The target is the protein component of ribonuclease P from Alphaproteobacteria.

Target sequence: MPARPPRLKQRREFQRVAAKGQRAARPGLVLQALPAPGQPLRVGFTTTKKLGNAVTRNRARRRLREAARLLLGDGRTAGFNLVLIGRDATATRDFETLLGDLRGALRQAGVSPAQRVAEPVR

Starting nanobody, numbered sequentially along the chain: QVKLQESGGGLVQPGGSLRLSCASSVPFSSINAMGWYRQAPGKQRELVAGIPGRIMTKYADSVKGRFTISRDDAKNTVFLQMNSLTTEDTAVYYCNALLYVGGKNRNYWGQGTQVTVSS

Modelled complex:
Amino acid sequence: MPARPPRLKQRREFQRVAAKGQRAARPGLVLQALPAPGQPLRVGFTTTKKLGNAVTRNRARRRLREAARLLLGDGRTAGFNLVLIGRDATATRDFETLLGDLRGALRQAGVSPAQRVAEPVR
Amino acid sequence: QVKLQESGGGLVQPGGSLRLSCASSVPFSSINAMGWYRQAPGKQRELVAGIPGRIMTKYADSVKGRFTISRDDAKNTVFLQMNSLTTEDTAVYYCNALLYVGGKNRNYWGQGTQVTVSS
């Protein structure tokens, strides 16, 4: 069962990813990806103020968090700091289509899960 | 077993070049990130260059423009081309791989290869 990816929390970290990361824009979100070799995956979530009221912005963030959990929560992705930015459509877009947007953005940025190295079942 | 084998270190004059290699016992499809780190005497180990995923690279500021990380997926090997070496580059260089093993991401390290830059 996928878990929530670790979070980017600090303003400085969001600023660094925005300034130095690669961007991949899709109708349902913008991805910013910054290489962080040797580090676990960390994911930040934000929206623009243009997304209307707080309810709409919170829904967009929640949907982005759920999409990230489903596509990045199996622990097989690492070595990046990511920021997912909500857009106008994020709160209302068909959720499977939103997942497709994230998958495509990840592929465009070269963020791929590693295949599991064989190990005894727990 | 995950094994990383470095090669290519040695003694070189300032201004010279060396090429380090690191062969992985597991295919790159199993690796989240490869990288080179170095540790000079009395200093902490520091990132030199990394290549996470398939496209992006990251370099320490002190080596940008002089060092290039690359990979050969068919040989499961990552390389570090080091040009315009200075005495400040003298260190043990370690290969690193970040792998998903046992339900978590783990860093694996090679034994290290000595690079000495002196006249």

Nothing here has been tested at the bench: all structures and all changes in binding are computed predictions.

## Round 1: F28S

What does F28S do in the binder's CDR1? It ranks far worse than the reference, meaning the best design so far, here the starting nanobody. F28 has no steady contact with the target, yet the serine variant cannot be placed with confidence. The contacts do not explain this result.

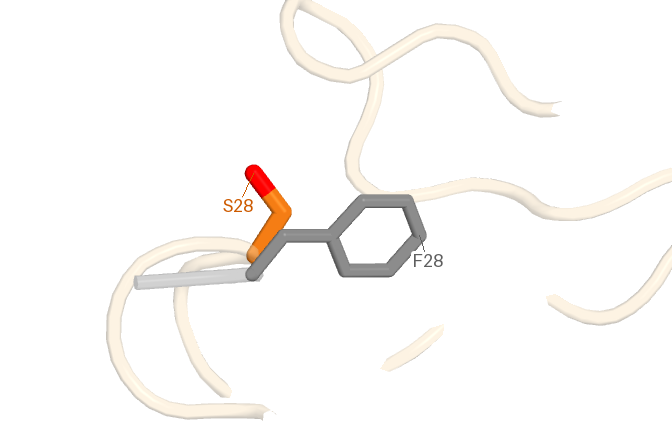
F28S laid onto the earlier pose, with the old side chain gray and the new one orange; target residues, blue in close-ups, are too distant to be drawn. Only one of the repeated predictions is pictured each time, with dashes for its possible hydrogen bonds; only those that persist from model to model count as bonds in the text.

## Round 2: V101Q

How does V101Q fare in CDR3? It is predicted to diminish binding sharply. V101 rests against the target's V117, and with glutamine no reliable pose emerges. A longer, polar side chain is probably a poor replacement in this small hydrophobic contact.

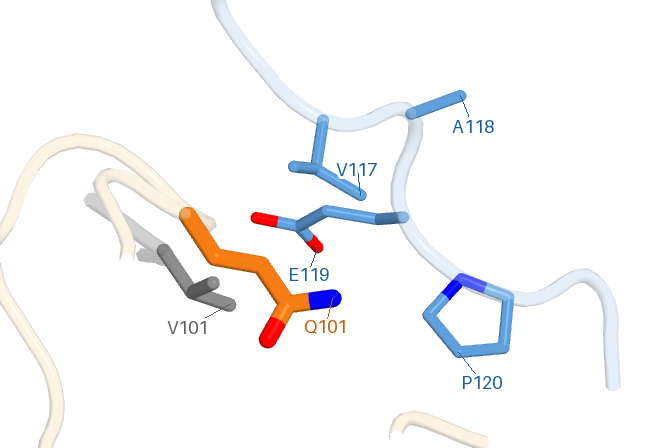
V101Q with target residues V117, A118, E119 and P120.

## Round 3: G50K

What follows from G50K in CDR2? The variant is expected to be a much weaker binder. G50 only grazes the target's P37, and the lysine version has no dependable placement. Glycine may be leaving room for that proline, which a long, charged side chain would crowd.

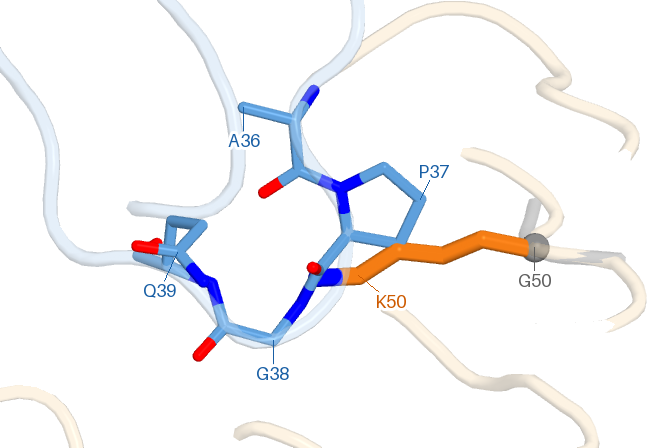
G50K laid onto the earlier pose, with target residues A36, P37, G38 and Q39.

## Round 4: P52D and N107Q

What if P52D in CDR2 is paired with N107Q in CDR3? The pair ranks far worse. P52 lies against the target's P35, P37, G79 and F80, while N107 hydrogen-bonds to the backbone of target G38. The variant's pose is uncertain. Aspartate would bring charge to a nonpolar patch, and glutamine might overreach the hydrogen bond, but their effects cannot be separated.

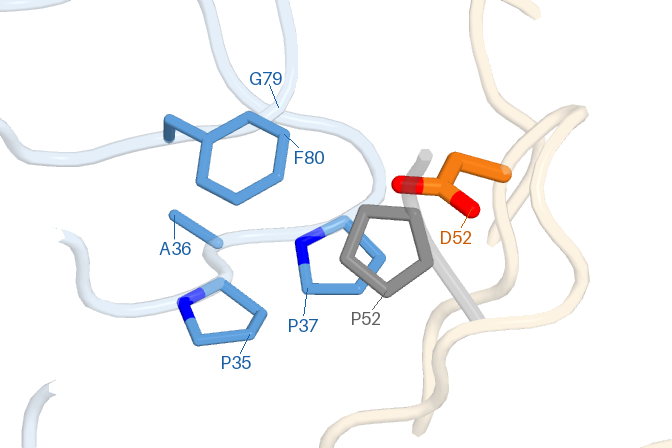
P52D with target residues P35, A36, P37, G79 and F80.

## Round 5: T57S and R106Y

How do T57S in CDR2 and R106Y in CDR3 work together? They are predicted to diminish binding greatly. T57 just brushes the target's P35, as R106 does its E119, and the variant finds no convincing pose. Losing a charge attraction to E119 could contribute, but such faint contacts explain little.

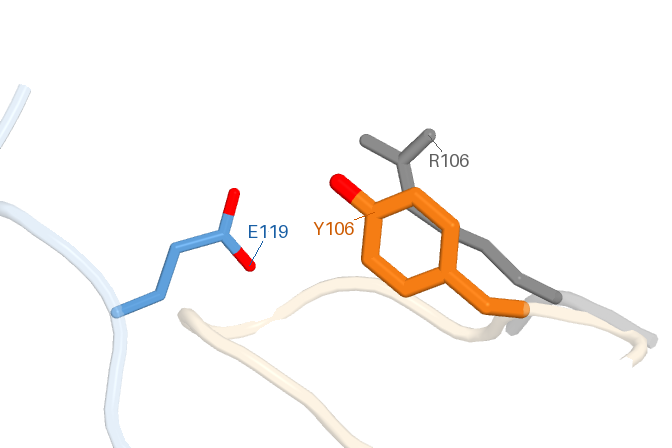
R106Y laid onto the earlier pose, with target residue E119.

## Round 6: A33L and Y100K

What comes of A33L in CDR1 with Y100K in CDR3? A much weaker binder is expected. The binder's A33 lightly touches target P37 and G38. Y100 hydrogen-bonds to the backbone of target D74 and packs against G75, R76 and R116. With both replaced, the complex cannot be modelled confidently. Leucine may be too bulky, or lysine may be repelled by the target's arginines.

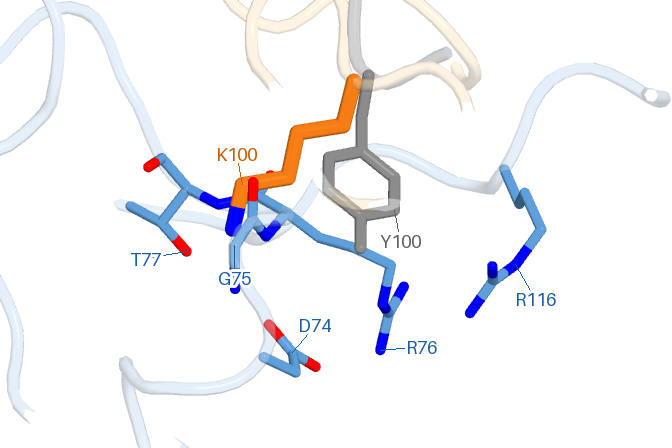
Y100K laid onto the earlier pose, with target residues D74, G75, R76, T77 and R116.

## Round 7: Y100L and N105D

Where do Y100L and N105D, both in CDR3, leave the design? It ranks far below the reference. N105 hydrogen-bonds to the backbone of target G75 and leans on A78, near the stretch that Y100 contacts. The variant has no reliable pose. Leucine lacks tyrosine's hydroxyl and aspartate lacks asparagine's donor group, so either could cost a hydrogen bond.

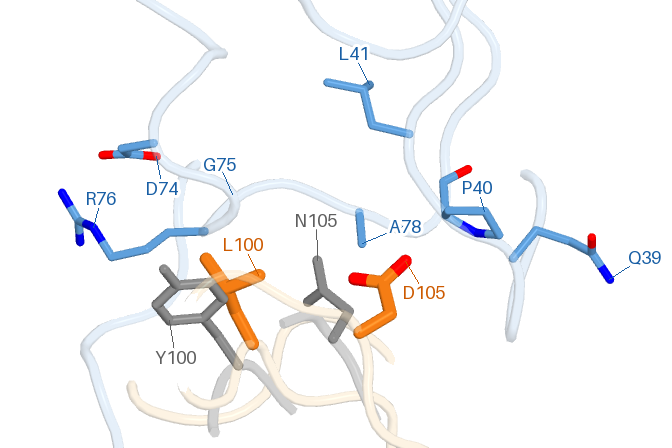
Y100L and N105D laid onto the earlier pose, with target residues including D74, G75, R76 and A78.

## Round 8: S30Y

What is the effect of S30Y in CDR1? It is predicted to boost binding, and the variant becomes the reference. Serine only skims the target from A114 to V117, whereas tyrosine packs against Q115, R116 and V117. Its broad ring probably covers surface that serine cannot reach. In exchange, the binder's N32 stops packing on target T77, and Y100 loses its hydrogen bond to target D74 and its packing on R76.

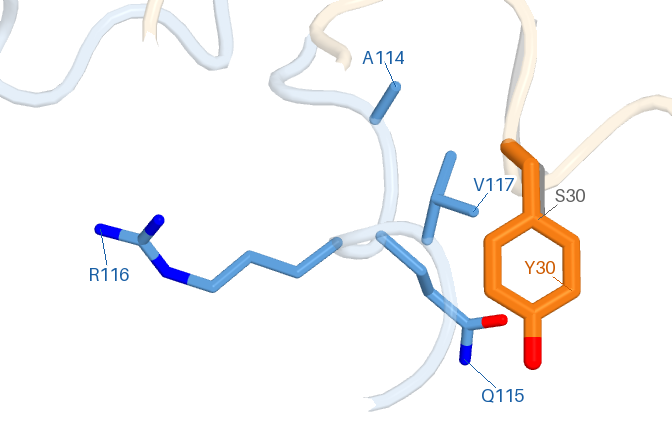
S30Y with target residues A114, Q115, R116 and V117.

## Round 9: I55F

With Y30 in place, what does I55F do in CDR2? The design ranks far worse. I55 sits against the target's G110, just past a helix, and phenylalanine leaves the pose in doubt. The spot may suit isoleucine's compact, branched shape better than a rigid ring.

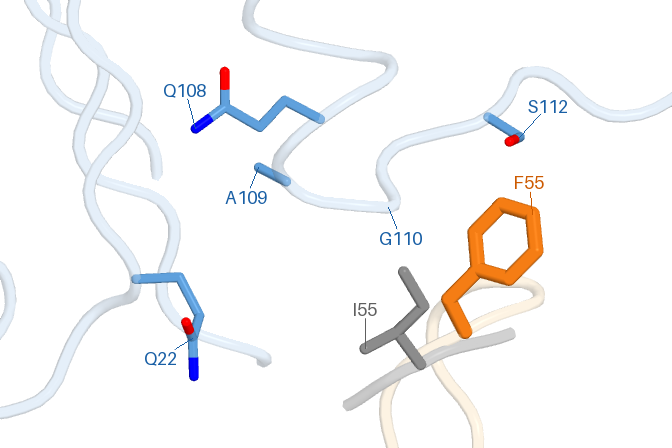
I55F with target residues Q22, Q108, A109, G110 and S112.

## Round 10: I31V and I55E

How does I31V in CDR1 combine with I55E in CDR2? Predicted binding is sharply diminished. I31 has only a glancing contact with target A114, I55 meets target G110, and the variant cannot be placed reliably. Glutamate may be ill suited to the nonpolar contact at 55, though the shortening at 31 could also matter.

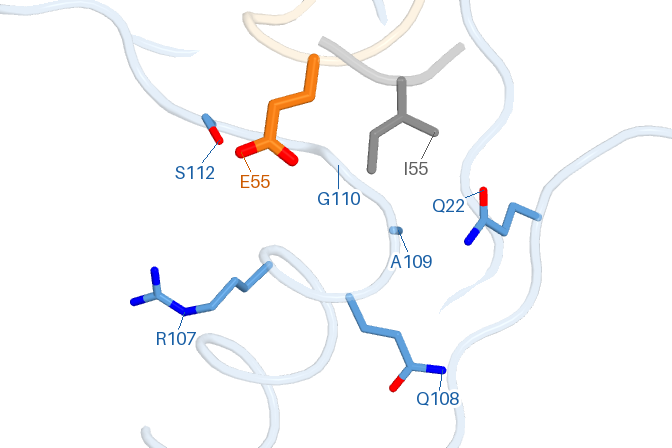
I55E with target residues including Q108, A109 and G110.

## Round 11: I31E and Y100W

What happens with I31E in CDR1 and Y100W in CDR3? This is expected to be a far weaker binder. In the reference, I31 grazes target A114 and Y100 rests on target G75; the variant yields no trustworthy pose. The new charge might disturb CDR1, or the larger ring might not fit, and neither is tested alone.

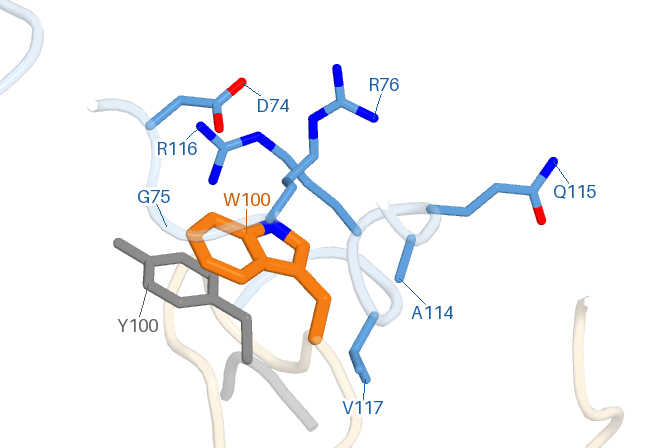
Y100W laid onto the earlier pose, with target residues including D74, G75, R76 and R116.

## Round 12: K58Y and N105D

How does the design respond to K58Y in CDR2 with N105D in CDR3? It ranks far worse. K58 lies along the target's P35 and P37, while N105 now only brushes target G75 and A78. No confident placement results. N105D appears in both this pair and round 7, which casts suspicion on it without isolating it.

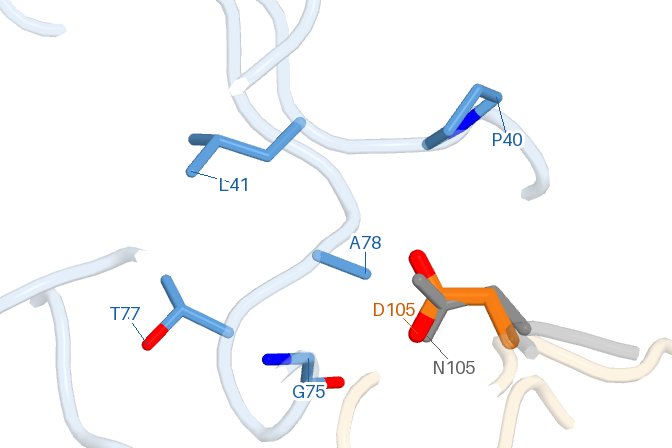
N105D laid onto the earlier pose, with target residues P40, L41, G75, T77 and A78.

## Round 13: P52F

What does P52F bring to CDR2? It is predicted to boost binding greatly and joins Y30 in the new reference. Phenylalanine keeps proline's contacts with target P35, P37 and F80, though not G79. Aromatic rings pack well against prolines and other aromatics, so a better fit to this nonpolar patch is the likely reason, consistent with the poor showing of the aspartate variant in round 4.

Elsewhere, the binder's N32 regains packing on target T77 and a hydrogen bond to the R76 backbone, and I55 reaches target A109. Y30 lets go of target R116, and framework Y37 loses its hydrogen bond to the backbone of target P37.

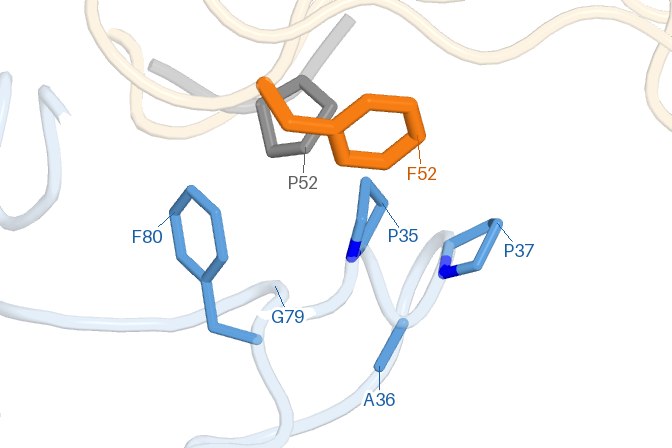
P52F with target residues P35, A36, P37, G79 and F80.

## Round 14: V26W and F28S

What do V26W and F28S do together in CDR1? The variant is expected to be a stronger binder, and both substitutions carry forward. Neither old residue has a steady target contact, but W26 packs against the target's R116 and S28 grazes it. The binder's S29 gains a backbone hydrogen bond with R116, and Y30 both hydrogen-bonds to and packs against target R76. Packing is lost between S29 and target Q115, Y30 and target V117, and K58 and target P37.

Tryptophan is a good partner for arginine's flat, charged end, which may explain the gain. Neither substitution can take sole credit, however, and since F28S alone ranks far worse in round 1, its effect appears to depend on the surrounding sequence.

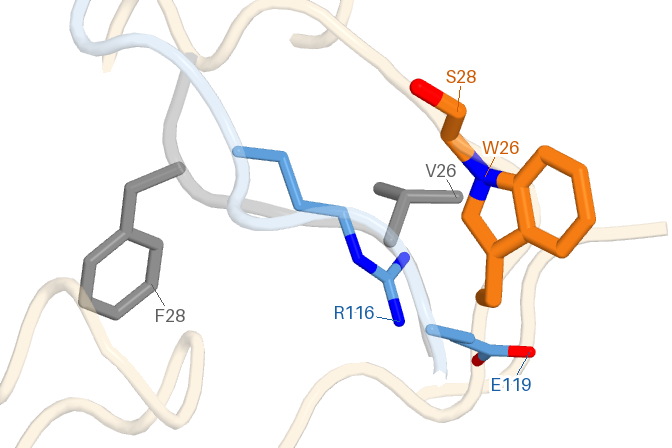
V26W and F28S, with the old binder laid onto the new pose, near target residues R116 and E119.

## Round 15: S29T and R54E

What results from S29T in CDR1 with R54E in CDR2? The pair ranks far worse than the reference. S29 and R54 form backbone-to-backbone hydrogen bonds with target R116 and G110, respectively, while neither replacement holds a steady contact. The pose shifts, and Y30 comes away from target Q115. Since those bonds use no side chain, the branched threonine or the reversed charge presumably acts indirectly, through loop shape or placement.

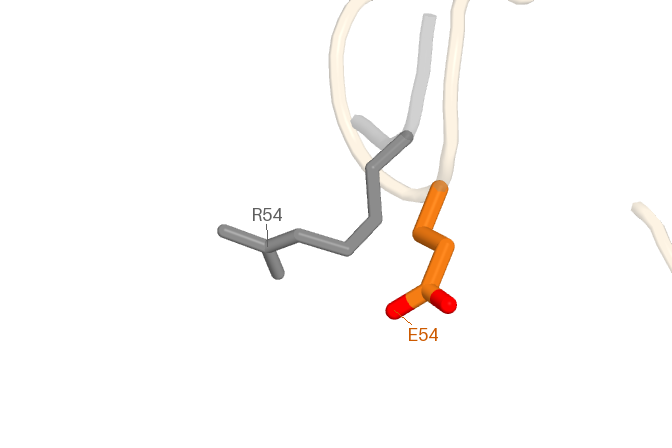
R54E, with the old binder laid onto the new pose and no target residue close enough to be drawn.

## What the target wants

The best design is the one from round 14, carrying V26W, F28S, S30Y and P52F. It ranks far better than the start, and its interface is predicted with confidence.

Its sequence: QVKLQESGGGLVQPGGSLRLSCASSWPSSYINAMGWYRQAPGKQRELVAGIFGRIMTKYADSVKGRFTISRDDAKNTVFLQMNSLTTEDTAVYYCNALLYVGGKNRNYWGQGTQVTVSS

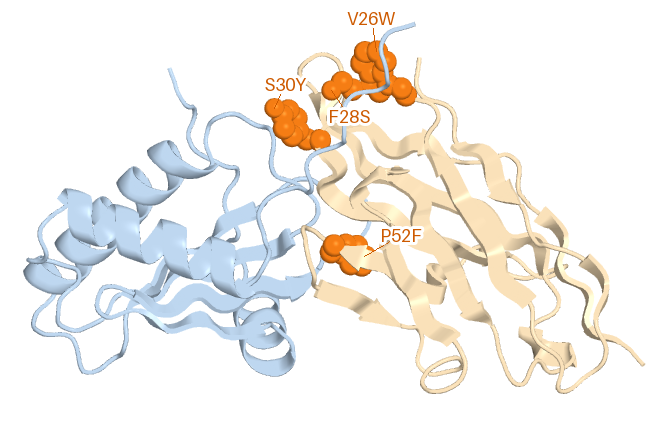
The whole final complex, with the target pale blue, the binder pale orange and side chains that differ from the start as orange spheres.

The predictions favor nonpolar cover for the target's P35, P37 and F80, supplied by phenylalanine at binder position 52 with help from L47 and M56. They also favor aromatics in CDR1: tyrosine at 30, which packs and hydrogen-bonds with target R76 and Q115, and tryptophan at 26 against target R116, tested only alongside S28.

Much of the remaining interface relies on the target's backbone. The binder's N32, N105 and N107 offer short amide side chains to target R76 and A78, G75, and G38, respectively, while S29, I31 and R54 pair backbone to backbone with target R116, A114 and G110. The binder's I55, L98 and Y100 add packing around these loops.

The predictions argue against lysine at 50, phenylalanine at 55 and glutamine at 101, each tested alone. Aspartate at 52 or 105, glutamate at 31, 54 or 55, and replacements for Y100 appear only in poorly ranked pairs, so that warning is less certain. Even residues with little target contact, such as G50 or F28 in the starting design, can be costly to change.